# Side-chain replacements in a minibinder against PulF

The target is PulF, a component of the type II secretory pathway; the sequence used may represent a single domain.

Target sequence: MTDDHHPDDDAPAKPEKAKRPQQVYTLVIEVGRKAGDGLPDKATGAALMCYASGVDEAEAVRETVALLKAADLAPLDVSGYGTLEERLAEGDEIDADERALMDRALAENSVVVAQMTPFYD

Starting binder sequence: GIYTYDIKGKKLEIEVEKAKIEKDKKGNEVYVAPFRVTEGDNYFDVVAKRLKNGDEFSFLFALELPKAGAIFVALFDEIQEKVEEIFEEIFKNN

Every statement about binding is a prediction drawn from scoring a modelled interface, so structures and outcomes alike are computed rather than measured.

1. K67N leaves predicted binding about the same, and the starting design remains the current lead. Position 67 lies in the binder's first helix, where neither the charged lysine nor the shorter, neutral asparagine keeps a stable contact with the target.

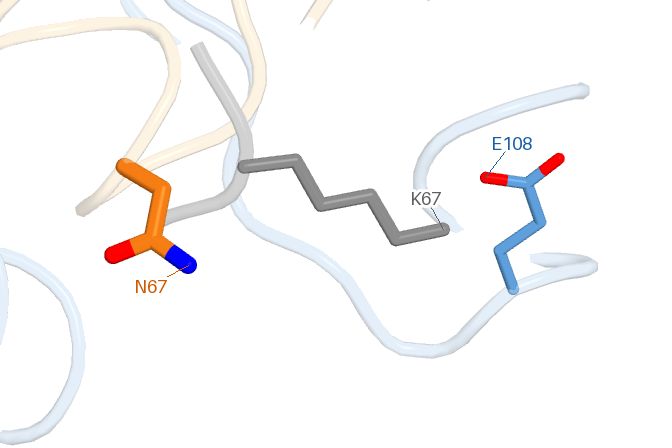
K67N is shown with target Glu108, with the old side chain in gray, the new one in orange and the target residue in blue. Here and below, any dashes link polar atoms that lie close in one sampled model; the description keeps to bonds found in a majority of the models.

2. P34Y gives a predicted gain and becomes the current lead. Proline, in the binder's third strand, has no lasting target contact, whereas tyrosine rests against target Asp97 and hydrogen-bonds to it. Binder Val47 also comes to lie against Asp97. The gain plausibly reflects tyrosine's reach and a hydroxyl suited to an acidic partner.

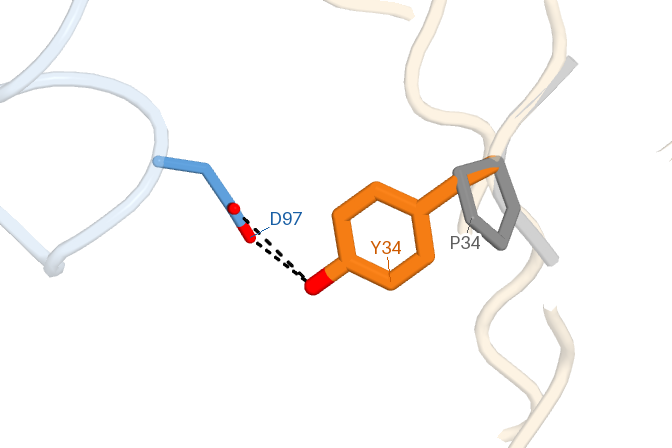
P34Y is shown with target Asp97.

3. With L60I, the binder is far less likely to bind, by the model. Leu60, in its fifth strand, sits against target Asp97, Glu98 and Leu101, while isoleucine retains only Leu101. Elsewhere, binder Phe72 and Val73 gain contacts with target Met116 and Gly38, respectively, and binder Ala70 loses target Ala71. The two side chains are isomers, so the loss probably reflects shape. Leucine stays.

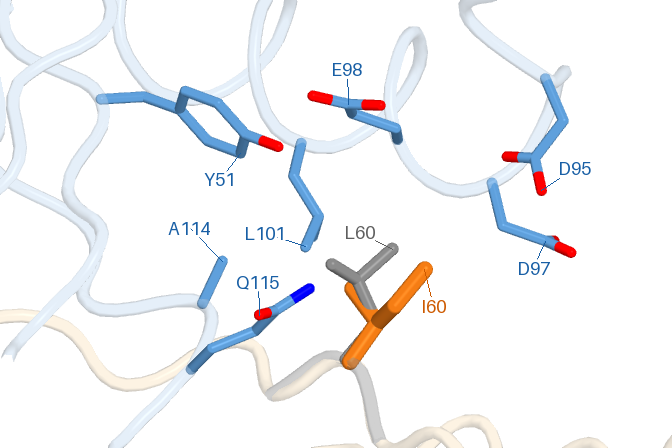
L60I is shown among target residues including Asp97, Glu98 and Leu101.

4. L65I is inferior by the score and is set aside. Leu65, in the binder loop after the fifth strand, contacts a hydrophobic patch of target Leu67, Leu68, Val111 and Val113. Isoleucine keeps the backbone hydrogen bond to Val111 but packs against only Leu67 and Val113, and binder Pro66 loses target Leu67. Whether this reduced packing causes the loss is unclear.

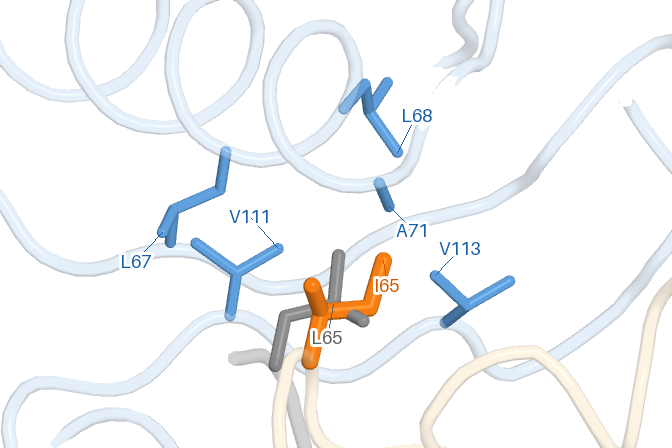
L65I is shown with target Leu67, Leu68, Ala71, Val111 and Val113.

5. K25S makes no appreciable difference to the score, so the current lead stands. Lys25, in a binder loop, lies against target Glu93 and forms a salt bridge with it, while serine only grazes that residue. The ion pair appears dispensable, as those on flexible loops often are.

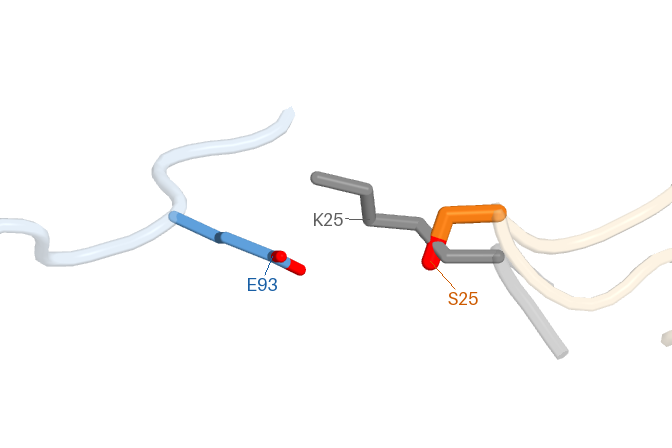
K25S is shown with target Glu93.

6. A predicted loss follows E64M, which is not kept. Binder Glu64, in the loop after the fifth strand, forms a salt bridge with target Arg104 while lying near the like charge of target Glu108. Methionine packs against both and against target Val112. The added packing apparently cannot make up for the missing ion pair.

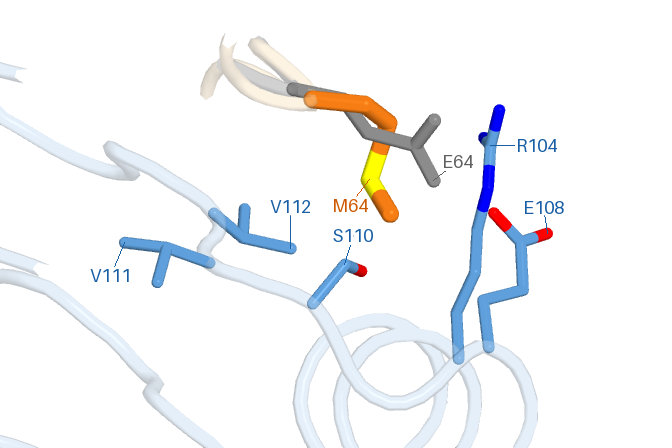
E64M is shown among target residues including Arg104, Glu108 and Val112.

7. Y34E makes binding less likely, by the model, and tyrosine is retained. The hydrogen bond and packing with target Asp97 both disappear, and glutamate finds no stable partner. A carboxylate is presumably ill suited to approaching another acidic side chain.

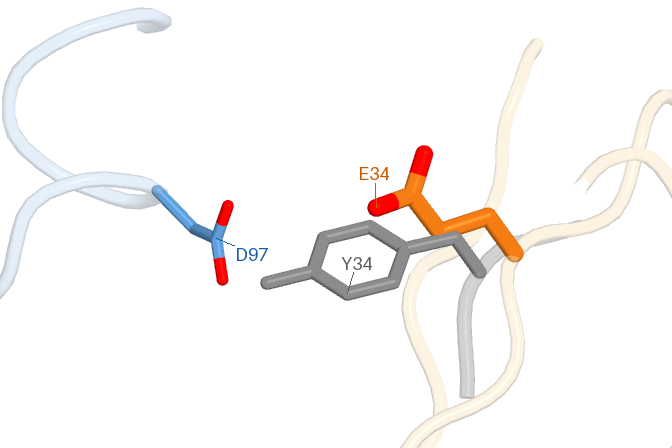
Y34E is shown with target Asp97.

8. L60N brings a large predicted loss and is dropped. Asparagine gives up leucine's contacts with target Asp97, Glu98 and Leu101, and only brushes target Ala114 and Gln115. Binder Val47 and Ala74 also lose target Asp97 and Gly38, respectively. A polar amide seems a poor substitute for leucine's nonpolar surface here.

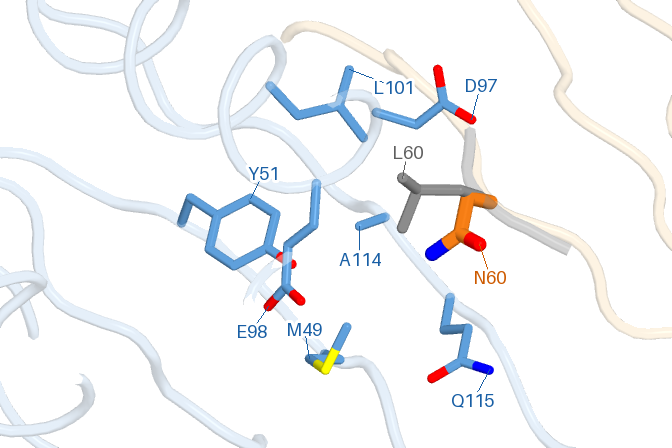
L60N is shown among target residues including Asp97, Glu98, Leu101, Ala114 and Gln115.

9. The L60D variant is far inferior by the score, leaving the current lead in place. The model cannot place this binder reliably, so no new contacts can be described. A likely cause is that aspartate removes leucine's packing while bringing negative charge toward target Asp97 and Glu98.

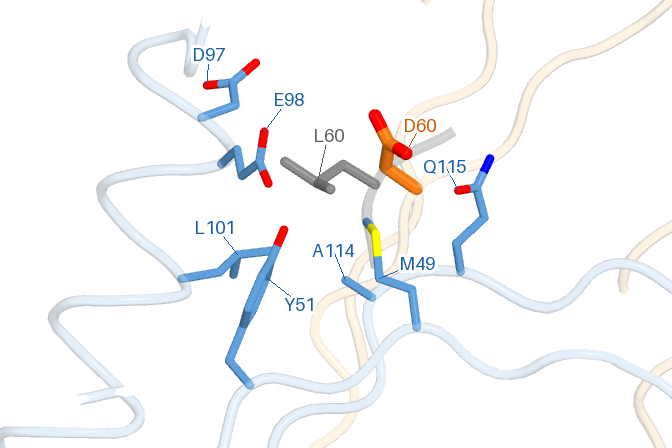
L60D is shown among target residues including Asp97, Glu98 and Leu101.

10. K67Q scores about level with the current lead and is not adopted. Like lysine and asparagine, glutamine makes no persistent target contact from this helical position, which suggests that the charge here matters little.

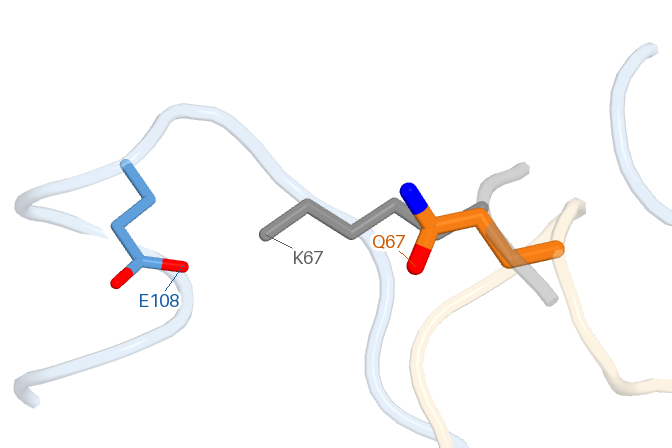
K67Q is shown with target Glu108.

11. For L60A, the model finds binding much less likely, and leucine again stays. No dependable arrangement of the complex emerges. Alanine adds neither charge nor polarity, so simply removing the bulk that meets target Asp97, Glu98 and Leu101 appears enough to unsettle the interface.

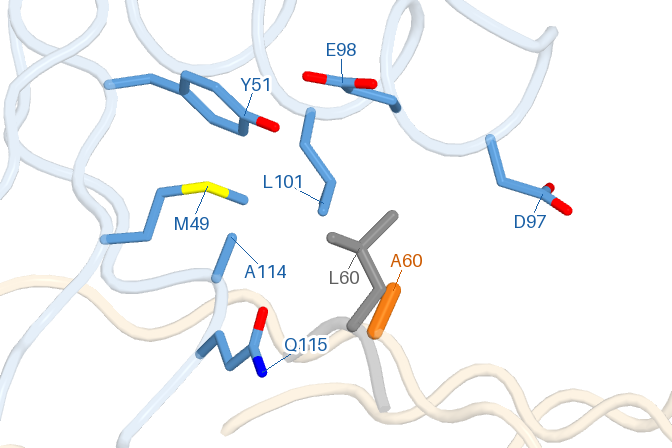
L60A is shown among target residues including Asp97, Glu98 and Leu101.

12. K8D is about neutral by the score and is not carried forward. In the current lead, Lys8 reaches from a binder loop to hydrogen-bond with the backbone of target Gly38. Aspartate holds no regular contact, so that bond seems to contribute little.

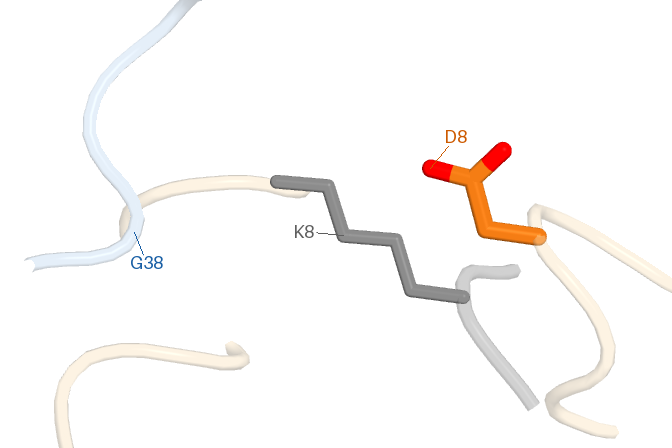
K8D is shown with target Gly38.

13. L65T is superior by the score, making P34Y+L65T the current lead. Threonine only skims target Leu67, giving up leucine's hydrophobic packing and the backbone hydrogen bond to target Val111. Binder Leu60 gains target Gln115 and binder Glu64 gains target Val112, while binder Arg36 approaches the like charge of target Arg104. Binder Pro66, Ala70 and Ala74 lose target Leu67, Ala71 and Gly38, respectively. The binder may settle differently, but these contacts do not readily explain the gain.

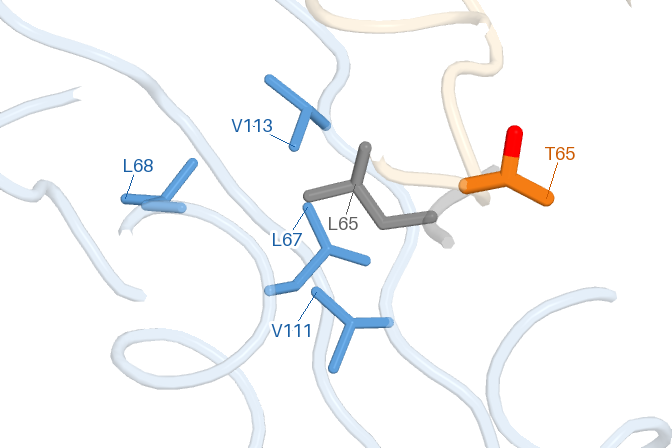
L65T is shown with target Leu67, Leu68, Val111 and Val113.

14. Predicted binding is essentially unchanged by F61Y, and phenylalanine is kept. At this fifth-strand position, either residue rests on target Ala114 and shares a backbone hydrogen bond with it. Such main-chain pairing has no evident use for the added hydroxyl.

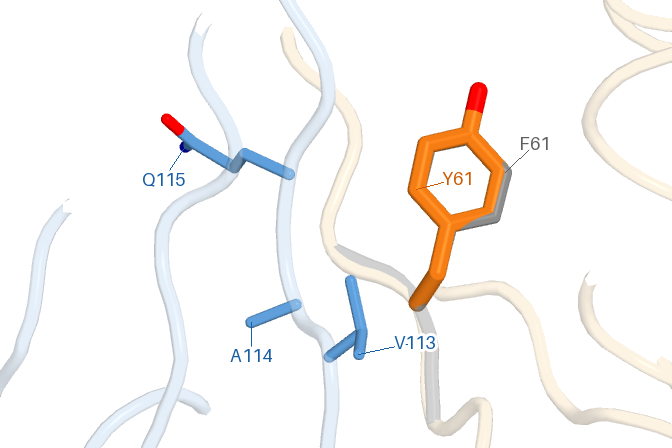
F61Y is shown with target Val113, Ala114 and Gln115.

15. V73I yields neither a clear predicted gain nor a loss, so the current lead is unchanged. Val73, in the binder's first helix, contacts target Gly38, Leu39 and Leu73. Isoleucine keeps these and adds target Met116, while binder Pro66 regains target Leu67. The site seems to accommodate the extra carbon without benefiting from it.

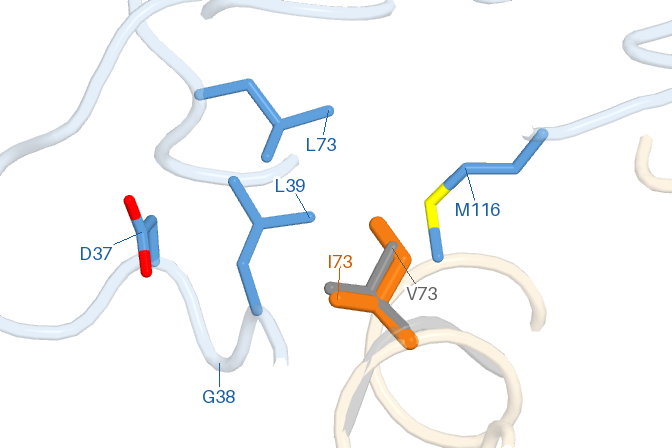
V73I is shown with target Asp37, Gly38, Leu39, Leu73 and Met116.

16. E64I produces a large predicted loss and is discarded. Isoleucine keeps glutamate's packing with target Val112 and lies against target Arg104, but cannot form the salt bridge. Binder Val73 gains target Met116, and binder Arg36 is no longer close to Arg104, yet neither change compensates. As with methionine, the result points to a need for the negative charge.

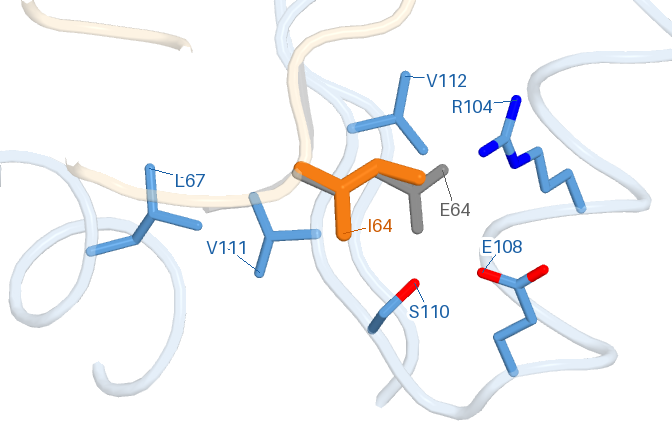
E64I is shown among target residues including Arg104, Glu108 and Val112.

17. The L63V variant is more likely to bind, by the model, and becomes the current lead. Valine, in the binder's fifth strand, keeps the backbone hydrogen bond with target Val113 but loses leucine's packing against it. The contacts alone do not explain the gain, though valine's preference for strand conformations may steady the pairing.

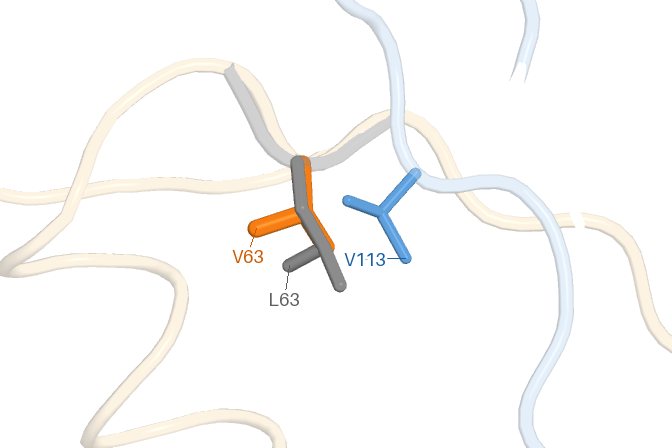
L63V is shown with target Val113.

The best design in the series is P34Y+L63V+L65T, which is far superior to the start by the score and has a confidently predicted interface.

Final binder sequence: GIYTYDIKGKKLEIEVEKAKIEKDKKGNEVYVAYFRVTEGDNYFDVVAKRLKNGDEFSFLFAVETPKAGAIFVALFDEIQEKVEEIFEEIFKNN

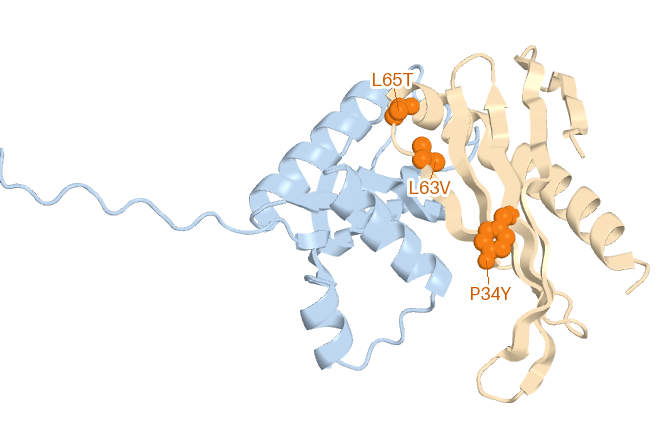
The whole final complex is shown with the target in pale blue, the binder in pale orange and the side chains of P34Y+L63V+L65T as orange spheres.

Against this target, the predictions favor a binder whose fifth strand pairs with the backbone of target Val113 and Ala114, with valine preferred to leucine at binder position 63 and either phenylalanine or tyrosine at 61. They strongly favor leucine at binder position 60, against target Asp97, Glu98, Leu101 and Gln115. They also favor tyrosine at binder position 34 to hydrogen-bond with target Asp97, and glutamate at 64 to pair with target Arg104. At binder position 65, threonine outranks leucine and isoleucine despite making less contact.

In the final model, binder Asp45 also forms a salt bridge with target Arg104, and binder Lys49 with target Asp95 and Asp97. Binder Pro66 meets target Ala70 and Ala71, and binder Phe72 and Phe76 cover target Met116. No variant tests these positions. Binder positions 8, 25, 67 and 73 tolerate the replacements tried. The predictions argue against a smaller, polar, charged or differently branched side chain at binder position 60, a hydrophobic one at 64 and an acidic one at 34, and they give no reason to assume that more packing alone improves a design.